Client: The target site has a tyrosine on a helix near the start of the chain. What meets it?

Consultant: Chiefly the minibinder's fourth helix, which also runs along neighboring leucines and aromatic residues. The target is a DUF4065 domain-containing protein from Bacillota. All structures and binding effects here are computed, not measured.

Client: The target sequence is: MNEIVEGVTYKEYLLTLIRIITFLDCLGENHKKNTTMERIVCYDFFLKYPEFLDSKKSEDFDTKFSYFHWKPNYKLYDSVLADAQARCLIKLKPESSNYISTELGTEFISGMSNSYIENLTESSKYIEKNICKLSNKAINEKISVLLTTSRGVEL

Our first baseline, the starting binder, is: MSERTRRLVSKIAEAIEMAEEDDDEGIDELEEIYELLENGNAEEAMKKLFELIKKIKSNNKKGRPILELLFAILYEMELDDFLERRRQ

Here is the predicted structure of the unmutated complex.
């Protein structure tokens, strides 16, 4: 399970799985947002690098260097989404290709109590309010600008 | 010992090696968690891991890589525990 994606560590797989389940839980099972795999990959950029949400700072300096060449591992997301769906924690709506949470996924996240989940929930609410409404083009432009500005402008 | 338990024990052993290499605190607690898992006391192991993570996190001087591994182990334990309870 955790070792089926080549080049992805145990911790990277598990943390990505938890981020996505938590994010979809925050949207709710009846959300009307665009949550195709392609969109989830973009939302996860902001979940991984919350400093770009203009809300709270990242506590981990190691993440700053990883975004200079942001290039999502689509195999990772494909595996994580399949895994979460196989466990009935999320569900694919075939007519829209959107992923939604399930009652089981909500129950799972609600039973977890730690600051990492709290931070993910805060970031997810910001993404729901401010990022989900953007077009695919606008989200990709926003990420591109953020990467360029962060790399070249910081004094 | 189940496949799930063997995997978790292996990951705790990785955390112990990481703590020894970085001279981090918490080795004794990790060894206790290791024993609890081996003895089938997964619920107590999970509680102790949660408390260890809280203790390490309060100390800014410790390395972040071990925290990520410990969180991943905790989440796998919580996921496994949740799914097991649902099968009953």
């Amino acid at each position: 399970m955790n070792e089926i994606v080549e080049g992805v560590t145990y911790k990277e797989y598990l943390l990505t799985l938890i981020r996505i389940i938590t994010f979809l839980d925050c949207l709710g099972e009846n959300h009307k947002k665009n949550t195709t795999m392609e969109r989830i990959v973009c939302y996860d950029f902001f979940l991984k690098y919350p400093e770009f949400l203009d809300s709270k700072k990242s506590e981990d300096f190691d993440t700053k260097f990883s975004y200079f060449h942001w290039k999502p591992n689509y195999k990772l997301y494909d595996s994580v989404l399949a895994d979460a769906q196989a466990r009935c924690l999320i569900k694919l709506k075939p007519e829209s290709s959107n992923y939604i949470s399930t009652e089981l996924g909500t129950e799972f996240i609600s039973g977890m109590s730690n600051s990492y989940i709290e931070n993910l929930t805060e970031s997810s609410k910001y993404i729901e309010k401010n990022i989900c409404k953007l077009s695919n083009k606008a989200i990709n432009e926003k990420i591109s600008v953020l990467l360029t500005t962060s790399r070249g402008v910081e004094l | 010992m189940s496949e799930r338990t063997r995997r978790l024990v292996s990951k705790i052993a990785e955390a112990i090696e990481m703590a020894e290499e970085d001279d981090d605190e918490g080795i004794d607690e990790l060894e206790e968690i290791y024993e609890l898992l081996e003895n089938g006391n997964a619920e107590e192991a999970m509680k102790k891991l949660f408390e260890l993570i809280k203790k390490i996190k309060s100390n800014n001087k410790k390395g972040r890589p071990i925290l990520e591994l410990l969180f991943a182990i905790l989440y796998e334990m919580e996921l496994d525990d949740f799914l097991e309870r649902r099968r009953q």

Can Glu76Ile with Glu78Ser be regarded as beneficial?

Consultant: No, it is predicted to be very detrimental, with no reliable pose. In the baseline, binder Glu76 hydrogen-bonds to that tyrosine, target Tyr10, and touches Leu14, while binder Glu78 rests on target Met112. Isoleucine cannot make that bond, though either change could be responsible.

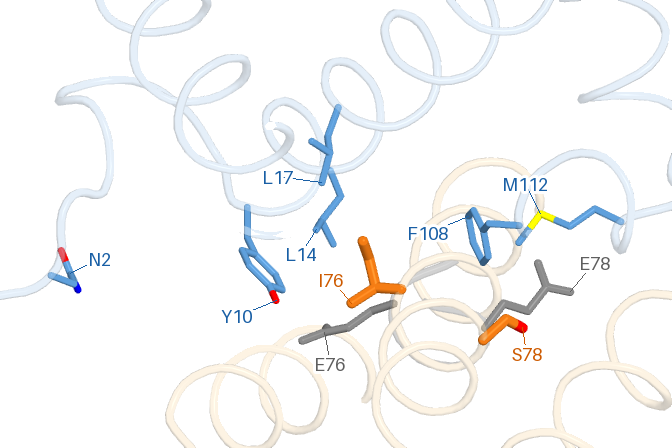
Glu76Ile and Glu78Ser near target Tyr10, Leu14 and Met112, with old side chains gray, new ones orange and target residues blue. Throughout, dashed lines are the polar contacts of just the one model drawn; the text counts only contacts that most of the models share.

Client: Gain, loss or no change from Phe82Lys?

Consultant: A large predicted loss, and the binder's placement becomes uncertain. Its Phe82 lies against target Leu104, Glu107 and Phe108. A charged, flexible lysine probably cannot replace a ring on this largely oily patch.

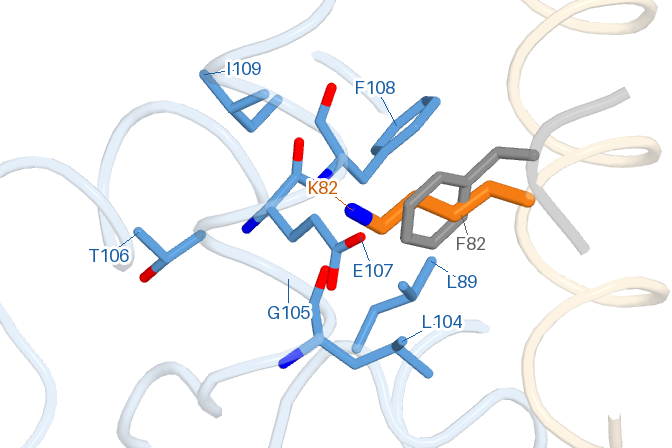
Phe82Lys laid onto the baseline pose, near target Leu104, Glu107 and Phe108.

Client: What happens to binding if we go with Glu68Val and Leu79Asp?

Consultant: Predicted binding gets much weaker, without a trustworthy pose. Binder Glu68 forms a salt bridge with target Lys11, and binder Leu79 sits against target Arg87 and Phe108. This mutant removes a charge pair and puts a charge beside an aromatic ring; either could hurt.

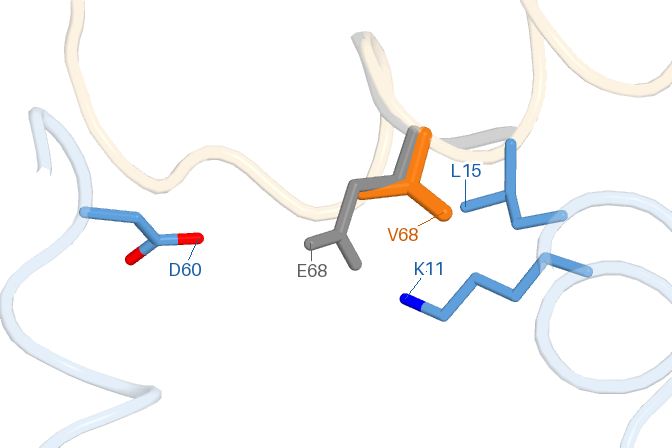
Glu68Val laid onto the baseline pose, near target Lys11 and Leu15.

Client: Does Glu78Phe reduce the binder's affinity?

Consultant: Yes, the prediction drops sharply and offers no dependable pose. A ring might seem to suit target Met112, the glutamate's neighbor, so the contacts don't explain this. Perhaps it is too bulky.

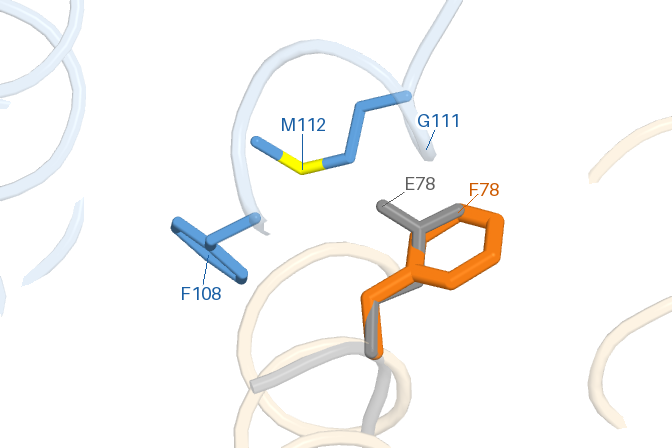
Glu78Phe beside target Phe108 and Met112.

Client: If we swap in Lys57Arg and Phe82Tyr, does the binder hold on any differently?

Consultant: Yes, it is predicted to lose much of its hold, with no convincing pose. Binder Lys57, on the third helix, hydrogen-bonds to target Ser115. Arginine is bulkier there, while tyrosine brings a hydroxyl to the target's Leu104 patch. Their effects can't be separated.

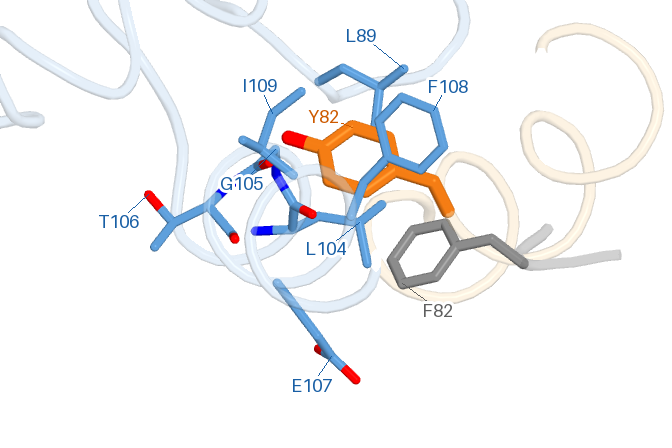
Phe82Tyr laid onto the baseline pose, near target Leu104, Glu107 and Phe108.

Client: What's the likely effect of Glu76Gln with Glu78Lys?

Consultant: Likely a loss in predicted binding. Binder Lys78 still touches target Met112, but Gln76 loses the hydrogen bond to target Tyr10 and the contact with Leu14. Binder Leu69 and Ile73 also leave Tyr10, though Glu68 packs closer to target Lys11. The tyrosine may prefer a charged acceptor, but the lysine could contribute too.

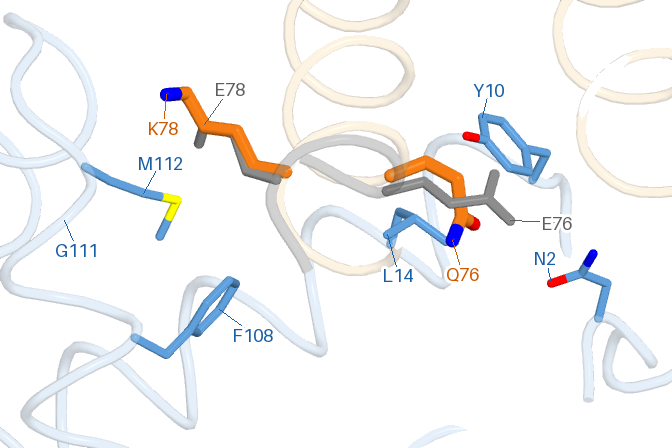
Glu76Gln and Glu78Lys near target Tyr10, Leu14 and Met112.

Client: Can Lys11Ala in the binder be regarded as beneficial?

Consultant: No, it is computed to be strongly detrimental, leaving the pose in doubt. This lysine reaches from the binder's first helix to target Tyr10. Alanine is presumably too short to cover the ring.

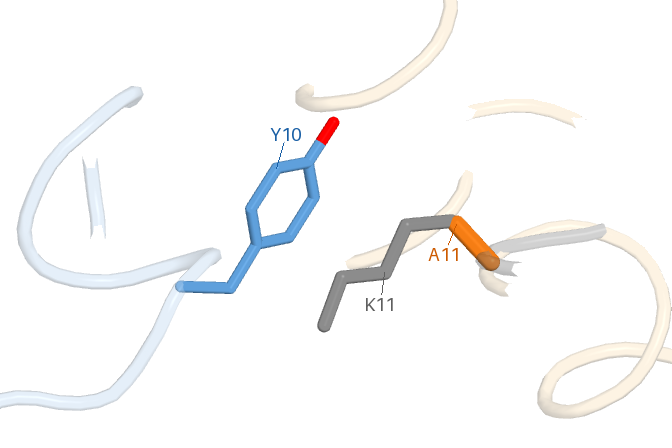
Lys11Ala laid onto the baseline pose, near target Tyr10.

Client: Gain, loss or no change from Phe71Met plus Phe82Gln?

Consultant: A heavy predicted loss, with no settled placement. The binder gives up the ring against target Tyr116 and the ring against Leu104 and Phe108. Losing flat, nonpolar surface at either spot could account for it.

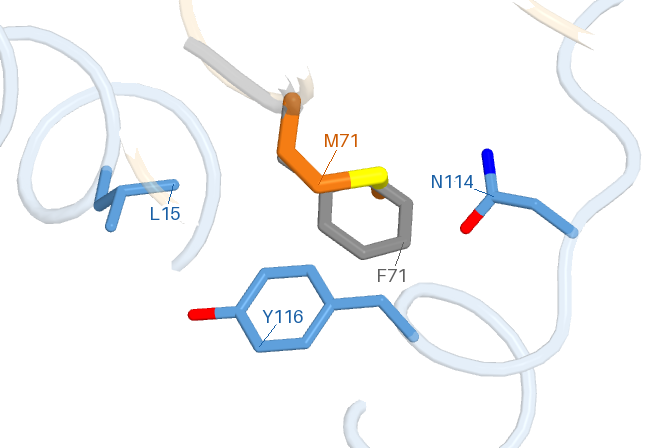
Phe71Met laid onto the baseline pose, near target Leu15, Asn114 and Tyr116.

Client: What happens if we go with Pro65Gly and Phe82Tyr?

Consultant: Modelled binding gets weaker, and the binder adopts a different pose. Its Pro65 only grazes target Lys11, and glycine finds no lasting contact. Tyr82 leaves the target's Leu104 patch and just brushes Lys64. The hydroxyl may be unwelcome on that patch, or glycine may loosen the fourth helix.

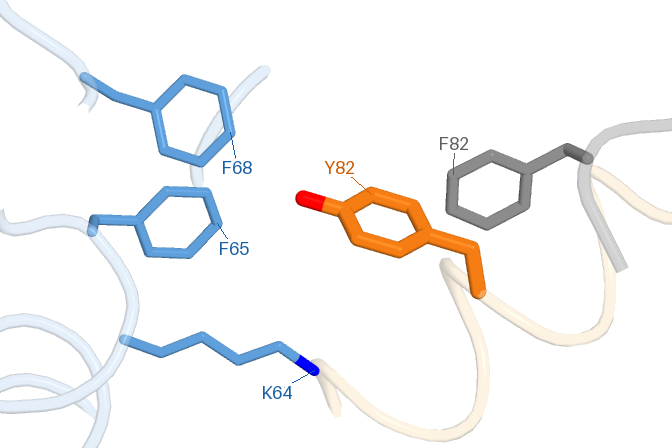
Phe82Tyr near target Lys64, Phe65 and Phe68, with the baseline binder laid onto the new pose.

Client: Does Ala72Ile reduce affinity?

Consultant: Yes, predicted affinity falls steeply, and no credible pose emerges. Binder Ala72 nestles among target Tyr10, Lys11 and Leu14. A branched side chain probably lacks room there.

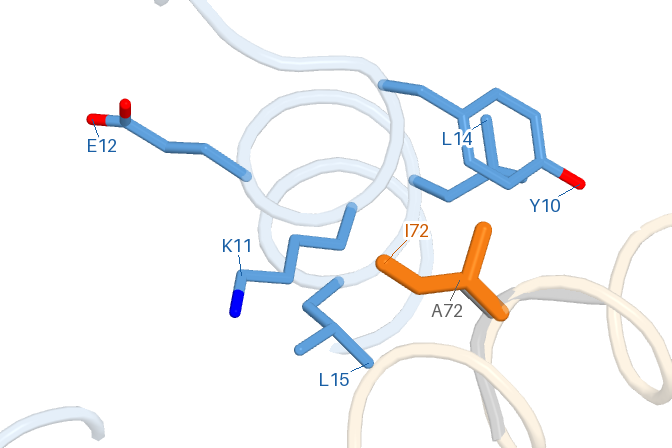
Ala72Ile laid onto the baseline pose, near target Tyr10, Lys11 and Leu14.

Client: If we swap in Lys57His, does the binder hold on any differently?

Consultant: Not really; the prediction is about the same. Histidine keeps the hydrogen bond to target Ser115, which may be all this position needs. Binder Tyr75 also picks up target Ile117, but we keep the existing baseline.

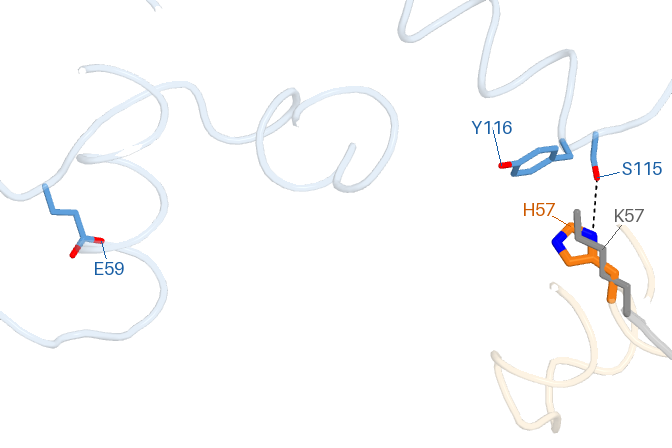
Lys57His near target Glu59, Ser115 and Tyr116.

Client: What's the likely effect of Lys11His with Leu83Phe?

Consultant: Likely a large gain in predicted binding, and this mutant becomes the baseline. Binder His11 keeps the contact with target Tyr10. Where binder Leu83 touches only target Arg87, Phe83 also reaches Leu89 and Leu104. Filling that nonpolar space is a plausible reason, but neither change appears alone.

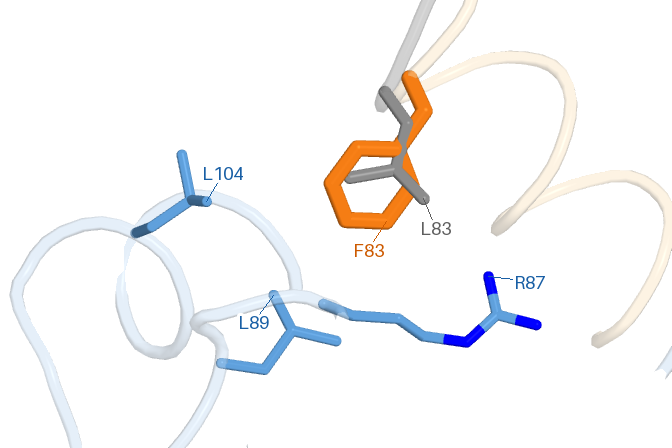
Leu83Phe beside target Arg87, Leu89 and Leu104.

Client: Can Arg86Ile be regarded as beneficial on that baseline?

Consultant: No, it is predicted to be highly detrimental, with the pose unresolved. Binder Arg86 lies along target Leu104 and forms a salt bridge with Glu107. Isoleucine is shorter and uncharged, so the missing bridge probably matters.

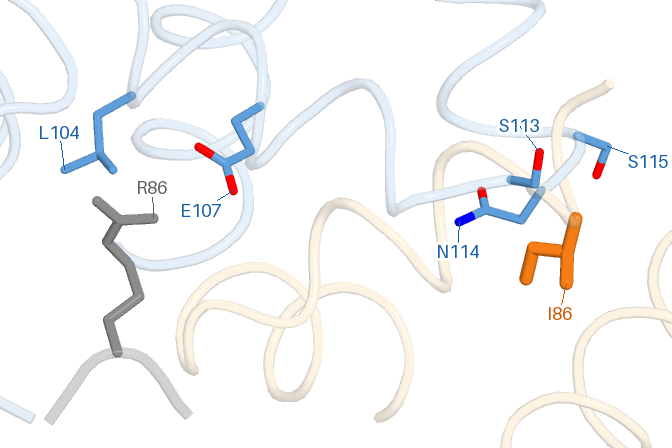
Arg86Ile laid onto the baseline pose, near target Leu104 and Glu107.

Client: Gain, loss or no change from Glu68Lys with Leu69Tyr?

Consultant: A large computed loss. Binder Lys68 still touches target Lys11, Leu15 and Phe61 and gains a hydrogen bond to the Phe61 backbone, but loses Thr63 and the salt bridge. Binder Tyr69 meets target Tyr10, as leucine does. Like charges meeting at target Lys11 are the likelier cause, though the tyrosine may share the blame.

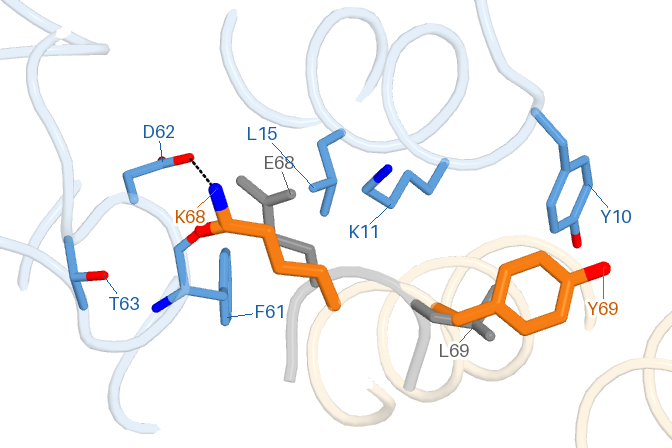
Glu68Lys and Leu69Tyr near target Tyr10, Lys11, Leu15 and Phe61.

Client: What happens to binding if we go with Tyr75Phe?

Consultant: It is predicted to improve, so we carry it forward. The ring keeps target Leu15, Ile18, Met112 and Tyr116 and adds Ile117. Binder Phe71 gains target Asn114, and binder Ala72 trades target Leu14 for Leu15. The hydroxyl's bond to Asn114 in the starting design is already absent from the baseline, so dropping it probably suits this oily pocket.

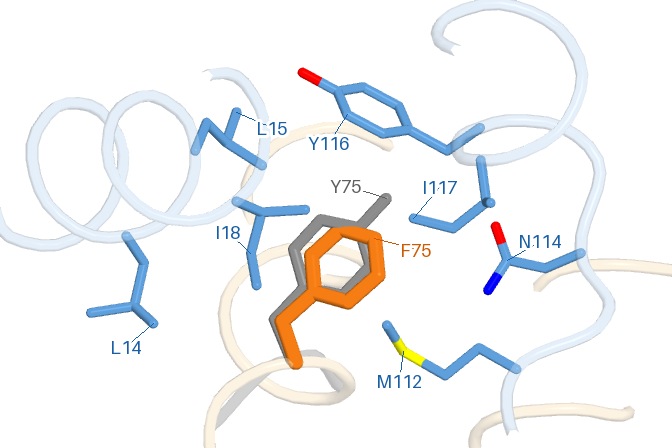
Tyr75Phe among target Leu15, Ile18, Met112, Tyr116 and Ile117.

Client: Which design comes out best overall?

Consultant: The one carrying Lys11His, Tyr75Phe and Leu83Phe. It is predicted to bind far better than the start, with a confidently modelled interface. Its sequence is: MSERTRRLVSHIAEAIEMAEEDDDEGIDELEEIYELLENGNAEEAMKKLFELIKKIKSNNKKGRPILELLFAILFEMELDDFFERRRQ

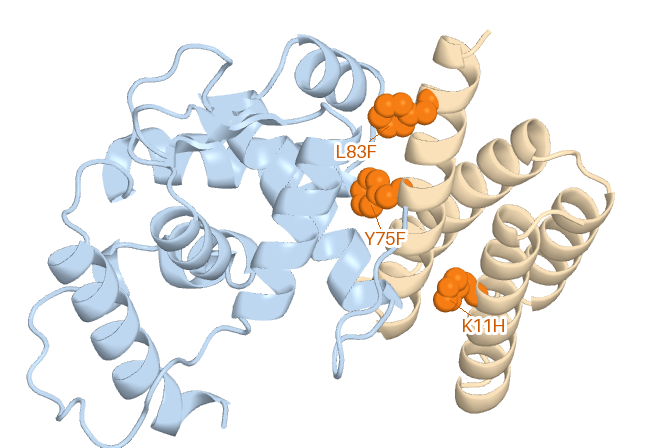
The final complex, with the target pale blue, the binder pale orange and the changed side chains as orange spheres.

Client: So what does this target want?

Consultant: The predictions favor phenylalanines along the binder's fourth helix: at 75 in the target's Leu15 and Ile18 pocket, at 82 against Leu104 and Phe108, and probably at 83 beside Leu89. They favor small Ala72, Arg86 opposite target Glu107, and histidine or lysine at binder position 11 against target Tyr10. Either of those also serves at 57.

Paired changes suggest, less firmly, keeping binder Glu68 for target Lys11, Glu76 for target Tyr10, and nonpolar Phe71 and Leu79. The predictions argue against bulk at binder position 72, phenylalanine at 78, alanine at 11, polar replacements at 82, and breaking either salt bridge.